# Mutating a nanobody against a receptor protein-tyrosine kinase

The target was a receptor protein-tyrosine kinase from jawed vertebrates (Gnathostomata).

Target sequence: MILVDGQPRLKGEMTISHMLNIATQIASGMVYLASQHFVHRDLATRNCLVGGNVQVKIGDFGMSRDVYSTDYYRVGASLKAHYYRVGGHTMLPIRWMPPESIMYRKFTTESDVWSFGVILWEIFTYGKQPWFQLSNNEVIECITQGRVLERPRVCPKEVYDIMLGCWQREPQQRLSIKDIHRILQALGKTSPIYLDILG

Starting nanobody, numbered sequentially along the chain: EVQLQASGGGLVQPGGSLRLSCAASGIILSTYMTSWYRQAPGKQREVVATITSGGVPAYQDSVEGRFTISRDMAKNTVYLQMNSLKPEDTAVYFCNARKLSVNLENYWGQGTQVTVSS

Modelled complex:
């Protein structure tokens, strides 16, 4: 399962309905966090747990072991404009971050929505690392230039539309997590034949 | 020039029905996510119903089962059928078309008033 650290995913055993269910549960948790005015700042599948009945919870496990994780990049002096240091070196999960977080260290519920889009991409790629072909510096350049991750092969177009809605450059133009949750619920109720990867 | 023309509002008694229409020109709705929003006096604008570019409808909890969003691709029009109307449904209703792409397209129609009163 893509929600347990780097272990192999269940390729071919995971249906579109299964992936939508997981995505919907994560979105539901984010609706709750947003209702409490909480900004997570480190949303990724590595920070989600899957229980015995495919129950999904958002956690914060990355902070406890993520300083030396391949999913994290140390932000040294190369990105110093408009960001805040907390003690020594700042470690940021740049592959899950929107341009405004990378460039200005601005974290909001809208930046969490961007990260949710990356979670969707992780789910529908069976847990690949975002921008896995690029170095950290290349990723920073790509994101700040306005490039977005490509549609995964198995991803229905309606789900990729949600990802693109999460990755709008202007934070205020991004989908709200409430809308995302509502749409994902509806997609999960639709026959898989209409959400087939053939699109 | 893109235009969304919303219509079909009016005064209706509780329990009644109305059908809102939003005719689009300058775009082809099948490539857009289309939504109806409403704004009651003193309240924030809220989404009521959405239909995805692939035709999947999604609803706010308070209207599910009473409202139906649909579209007619031949007329390039999205509809909101509102049944079993309640005084709480009184608001200005707006249609919105959004293309979720790298280059954002986000269009709003003019509001149409819906009033539900005895």
């Amino acid at each position: 399962m893509i929600l347990v650290d780097g272990q192999p995913r269940l390729k071919g055993e995971m249906t579109i309905s299964h992936m939508l269910n997981i995505a919907t549960q994560i979105a539901s948790g984010m609706v709750y966090l947003a209702s409490q005015h909480f900004v997570h700042r480190d949303l990724a599948t590595r920070n989600c747990l899957v229980g015995g009945n495919v129950q999904v919870k958002i956690g914060d496990f990355g902070m406890s072991r993520d300083v030396y994780s391949t999913d994290y990049y140390r932000v040294g002096a190369s990105l110093k404009a408009h960001y805040y240091r907390v003690g020594g070196h700042t470690m940021l999960p740049i592959r899950w971050m929107p341009p405004e977080s990378i460039m200005y260290r601005k974290f909001t519920t809208e930046s969490d929505v961007w990260s949710f889009g990356v979670i969707l991409w992780e789910i529908f790629t069976y847990g690949k690392q975002p921008w896995f072909q690029l170095s950290n510096n290349e990723v920073i350049e790509c994101i700040t230039q306005g490039r977005v991750l490509e549609r995964p092969r198995v991803c229905p177009k309606e789900v990729y539309d949600i990802m693109l809605g999460c990755w709008q450059r202007e934070p205020q133009q991004r989908l709200s997590i409430k809308d995302i949750h509502r749409i994902l619920q509806a997609l999960g109720k639709t026959s898989p034949i209409y959400l087939d990867i053939l699109g | 020039e893109v235009q969304l023309q919303a219509s079909g509002g009016g005064l209706v008694q509780p329990g009644g029905s109305l059908r809102l229409s939003c005719a689009a020109s300058g775009i082809i709705l099948s490539t857009y996510m289309t939504s109806w929003y409403r704004q009651a006096p003193g309240k924030q604008r809220e989404v009521v119903a959405t239909i995805t570019s692939g035709g999947v409808p999604a609803y706010q909890d308070s209207v599910e089962g009473r409202f139906t969003i649909s579209r007619d691709m031949a007329k390039n029009t999205v509809y909101l059928q509102m049944n079993s109307l309640k005084p709480e449904d009184t608001a200005v209703y707006f249609c919105n078309a959004r293309k979720l792409s790298v280059n954002l397209e986000n269009y709003w129609g003019q509001g149409t008033q819906v009033t539900v009163s005895s």

All structures and binding outcomes here were computed, and none was measured.

## Round 1: L104F

With the starting design as the reference, L104F raised predicted affinity. In CDR3, Leu104 had packed against the target's Gln168 and Gln173. Phenylalanine kept both partners, perhaps offering their flat amides a broader surface. This variant became the reference.

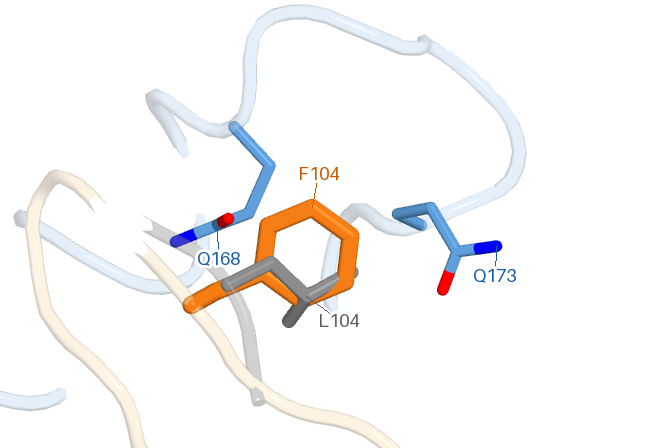
L104F beside target Gln168 and Gln173, with the old side chain gray, the new one orange and target residues blue. Throughout, dashed lines are the polar contacts of just the one model drawn; the text goes by what most predictions agree on, which may be fewer bonds.

## Round 2: I28T and F104S

For I28T with F104S, predicted binding went up. Position 28, in CDR1, had no lasting target contact before or after. Ser104 traded the ring's packing for a hydrogen bond to the target's Gln168, a natural partner for a hydroxyl. That bond may explain the gain, though neither mutation was tested alone. Both were carried forward.

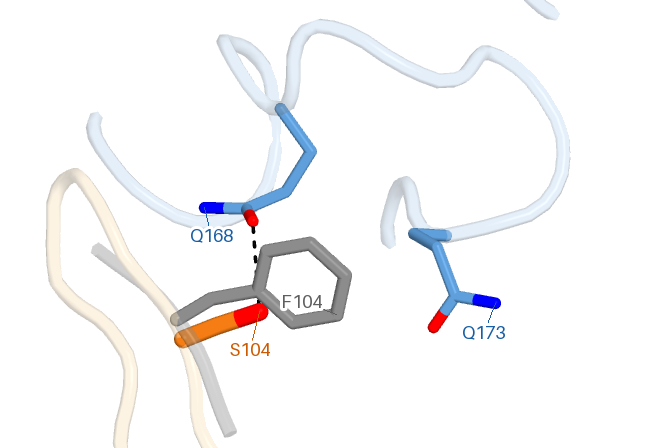
F104S with target Gln168 and Gln173.

## Round 3: G54I and S104D

With G54I and S104D installed, the nanobody was a poorer binder in the model, and both were dropped. The backbone of Gly54, in CDR2, had hydrogen-bonded to the target's Glu158. The variant sat in a different pose, with Ile54 against target Met103 and Ile140, while Asp104 lost the serine's bond to Gln168 and found no stable partner.

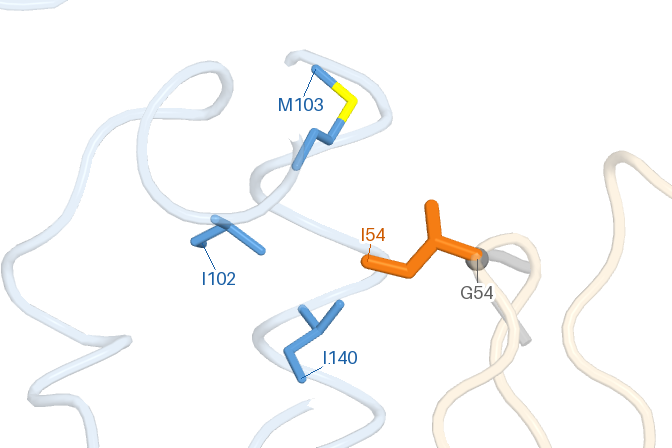
G54I with target Ile102, Met103 and Ile140, the old binder laid onto the new pose.

## Round 4: G54N and L100Q

Against the reference, G54N with L100Q sharply lowered predicted affinity, and neither was kept. No reliable pose emerged. The pair had altered the glycine bonded to target Glu158 and put a polar amide in place of CDR3's Leu100, which packed against target Asp161 and Leu175. Either could have been responsible.

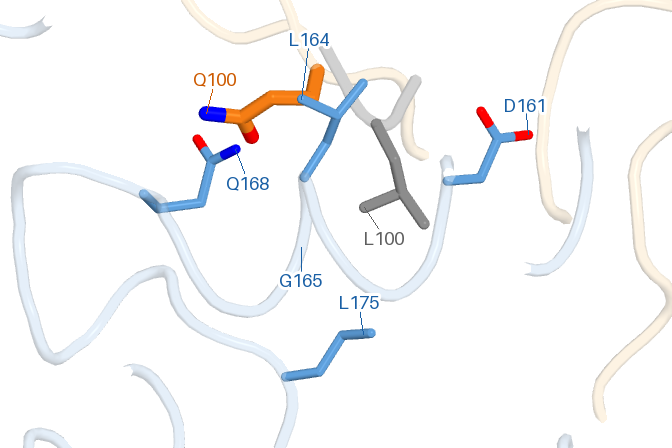
L100Q laid onto the earlier design's pose, with target Asp161, Leu164, Gly165, Gln168 and Leu175.

## Round 5: T52E and S101W

For T52E with S101W, computed binding fell steeply, and the reference stood. Thr52 in CDR2 had hydrogen-bonded to target Glu158, and the backbone of Ser101 in CDR3 to target Gln168. The variant could not be placed with confidence. Glutamate might have repelled Glu158, or tryptophan might have crowded the loop.

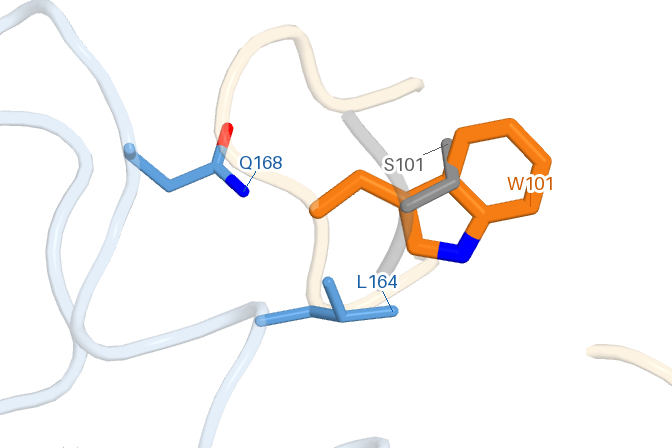
S101W laid onto the earlier design's pose, with target Leu164 and Gln168.

## Round 6: T52S and G54A

Carrying T52S and G54A, the nanobody was predicted to be a much weaker binder, so the pair was discarded. Although each changed only a methyl group, the pose shifted and both hydrogen bonds to target Glu158 disappeared. Ser52 instead lay against target Glu141, and Ala54 grazed Met103 and Thr144.

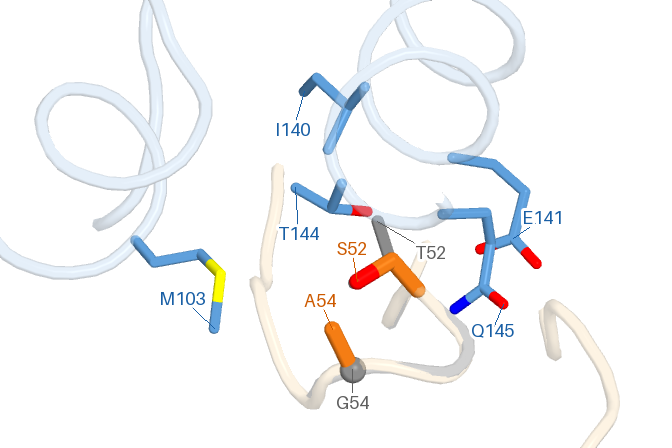
T52S and G54A with target Met103, Ile140, Glu141, Thr144 and Gln145, the old binder laid onto the new pose.

## Round 7: L100M

Relative to the reference, L100M increased modelled affinity. Methionine preserved the leucine's packing on target Asp161 and Leu175 and also reached Leu164 and Gly165. Its longer, flexible, nonpolar chain probably fitted this helical surface more closely. The mutation joined the reference.

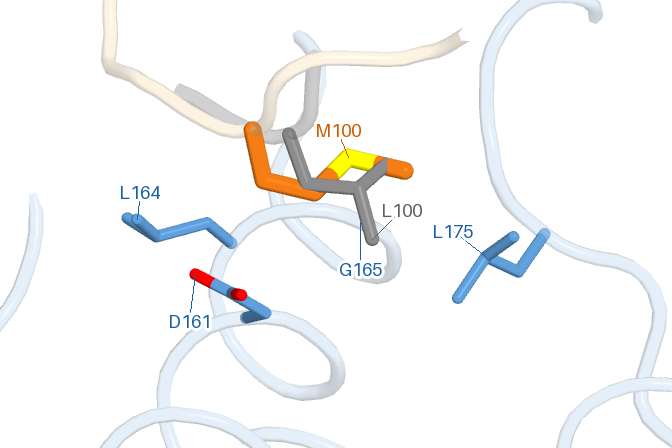
L100M with target Asp161, Leu164, Gly165 and Leu175.

## Round 8: S53E

With S53E, predicted binding stayed about level. Ser53, in CDR2, had only brushed the target's Lys157 and Asp161. Glutamate formed a salt bridge with the lysine but also came close to the aspartate, so attraction and repulsion may have cancelled. Serine was retained.

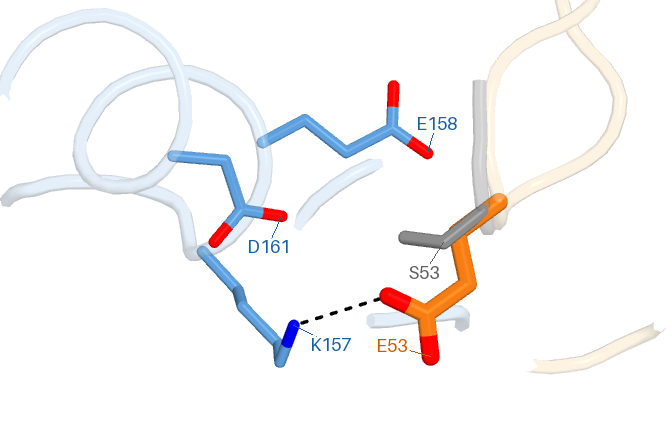
S53E with target Lys157, Glu158 and Asp161.

## Round 9: S53W and P57F

Once S53W and P57F were installed, the model gave a far inferior binder with no trustworthy pose. These CDR2 positions had made only glancing contacts, Ser53 with target Lys157 and Asp161, and Pro57 with Ala186. Added bulk or the loss of proline's rigidity may have disturbed the loop. The reference was unchanged.

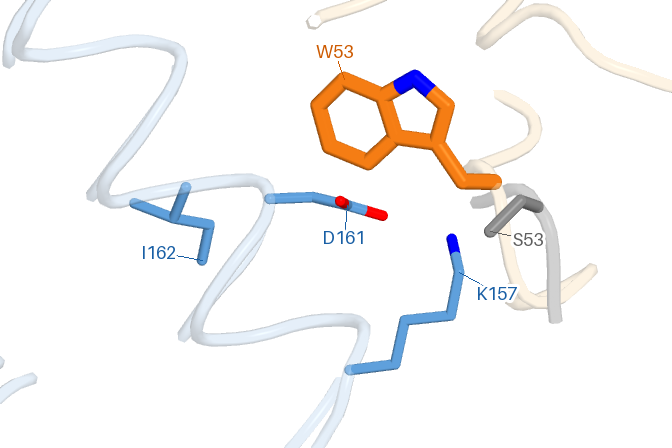
S53W with target Lys157, Asp161 and Ile162.

## Round 10: G54M

Compared with the reference, G54M greatly reduced predicted affinity and was set aside. Gly54 touched target Glu158 only lightly in this reference, yet replacing it alone left the pose unresolved. Together with the earlier substitutions, this suggested that the loop needed glycine's small size or backbone freedom.

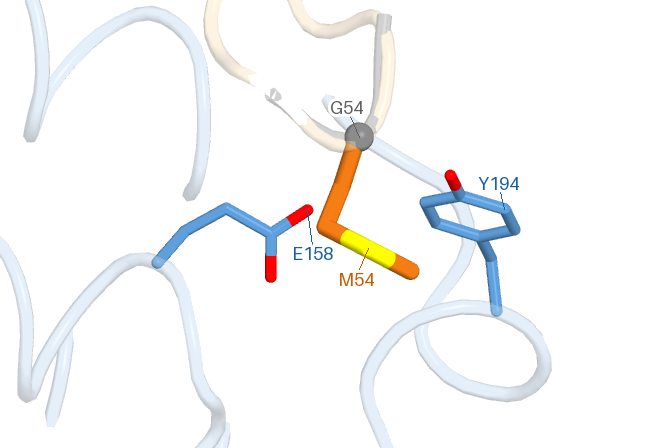
G54M laid onto the earlier design's pose, with target Glu158 and Tyr194.

## Round 11: A58G

For A58G, modelled binding dropped sharply, and alanine stayed. This CDR2 residue had packed against the target's Ile183, whereas the glycine variant had no dependable pose. Removing the methyl group may have cost a snug hydrophobic contact, loosened the backbone, or both.

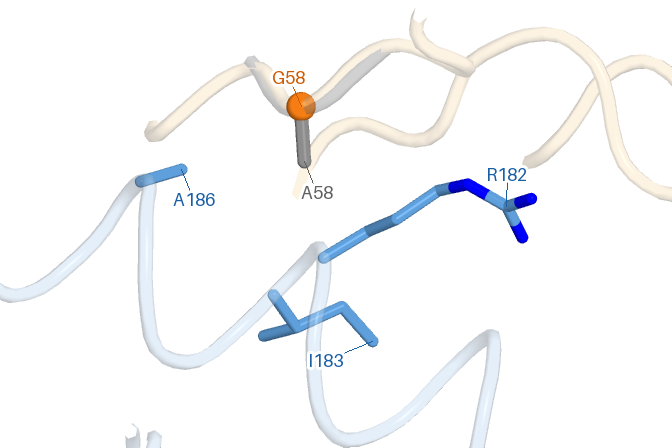
A58G laid onto the earlier design's pose, with target Arg182, Ile183 and Ala186.

## Round 12: N103R and N106T

With N103R and N106T in CDR3, the nanobody was a better binder in the prediction. Asn103 had lacked a regular partner, and arginine merely skimmed target Gln168. Asn106 had brushed target Gln173, and threonine made no persistent contact.

The larger changes lay nearby. The backbones of the nanobody's Val102 and Ser104 gained hydrogen bonds to Gln168, while Met100 lost its packing on target Leu164 and Gly165. The benefit may therefore have come from the loop settling differently, though it could not be assigned to either mutation. Both entered the reference.

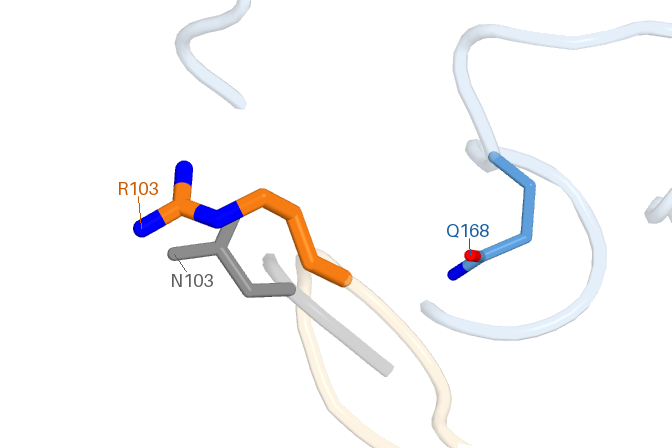
N103R with target Gln168.

## Round 13: G54A and R98L

Set against the new reference, G54A with R98L cut predicted affinity severely, and neither was adopted. Gly54 had bonded through its backbone to target Glu158, and Arg98 in CDR3 had hydrogen-bonded to the backbone of target Gln173. Both anchors were altered at once, and no convincing pose remained.

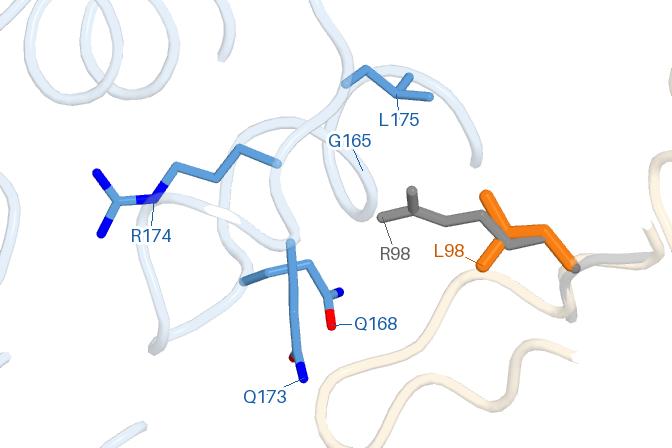
R98L laid onto the earlier design's pose, with target Gly165, Gln168, Gln173, Arg174 and Leu175.

## Round 14: R98H

With R98H, computed binding went far down, so arginine was kept. Histidine, probably too short to reproduce the bond to the target's Gln173 backbone, only grazed that residue. The nanobody's Val102 also lost its backbone bond to Gln168, although Met100 regained contact with target Gly165.

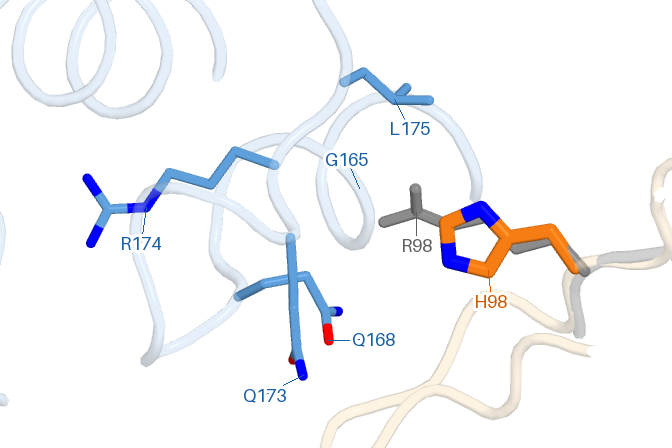
R98H with target Gly165, Gln168, Gln173, Arg174 and Leu175.

## Round 15: A58M and S101T

Bearing A58M and S101T, the nanobody was expected to be a much poorer binder, and the reference held. Ala58 had fitted against target Arg182 and Ile183, and Ser101's backbone had bonded to Gln168. The variant's pose was uncertain. Methionine may have been too large, or threonine's branch may have distorted CDR3.

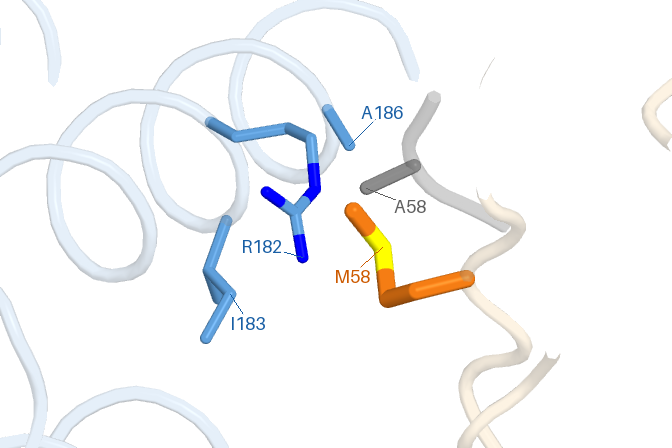
A58M with target Arg182, Ile183 and Ala186.

## Round 16: R98L

Taken alone against the reference, R98L lowered predicted affinity by a wide margin and was not retained. Leucine, whose side chain cannot hydrogen-bond, lost target Gln173 and made no sustained contact. As with histidine, Met100 picked up target Gly165 while Val102 lost its bond to Gln168. Arginine thus seemed both to grip the target and to position the loop.

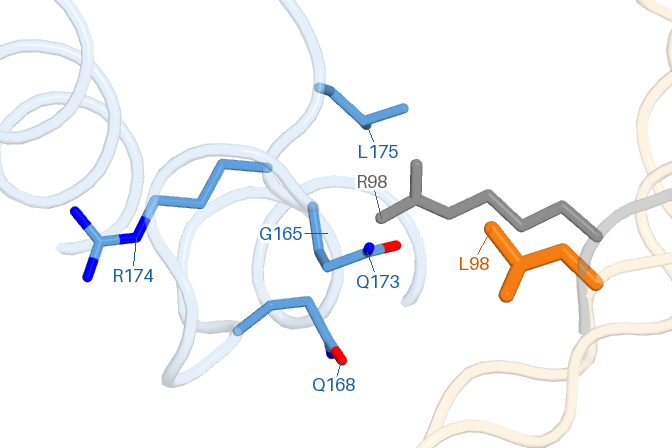
R98L with target Gly165, Gln168, Gln173, Arg174 and Leu175.

## What the target wants from a binder

The best design came from round 12 and carried I28T, L100M, N103R, L104S and N106T. It was predicted to bind far better than the start, with a confidently modelled interface.

Final sequence: EVQLQASGGGLVQPGGSLRLSCAASGITLSTYMTSWYRQAPGKQREVVATITSGGVPAYQDSVEGRFTISRDMAKNTVYLQMNSLKPEDTAVYFCNARKMSVRSETYWGQGTQVTVSS

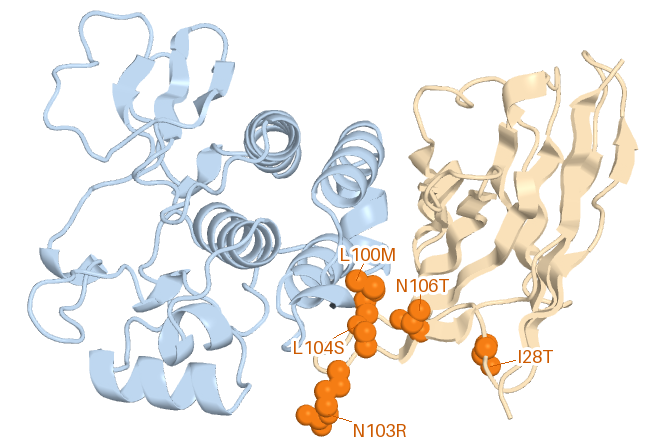
The final complex, with the target pale blue, the binder pale orange and side chains that differ from the start as orange spheres.

In CDR3, the predictions favored a long hydrogen-bond donor, Arg98, reaching the target's Gln173 backbone, and a flexible hydrophobic residue, Met100, against Asp161 and Leu175. The target's Gln168 engaged the backbones of Ser101, Val102 and Ser104, along with Ser104's small polar side chain.

In CDR2, they favored small residues: Thr52 and Gly54 bonding to target Glu158, and Ala58 against Arg182 and Ile183. Two unmutated residues completed the interface, Val56 packing on target Ala186 and Leu187, and framework Glu64 forming a salt bridge with Lys189.

The clearest things to avoid, on these predictions, were replacing Gly54, shortening Arg98 and removing Ala58's methyl group. A negative charge at position 53 brought no net gain. Bulkier residues at positions 53, 57, 58 and 101, and acidic ones at 52 and 104, also fared poorly, but only in paired mutations, so their individual costs remained uncertain.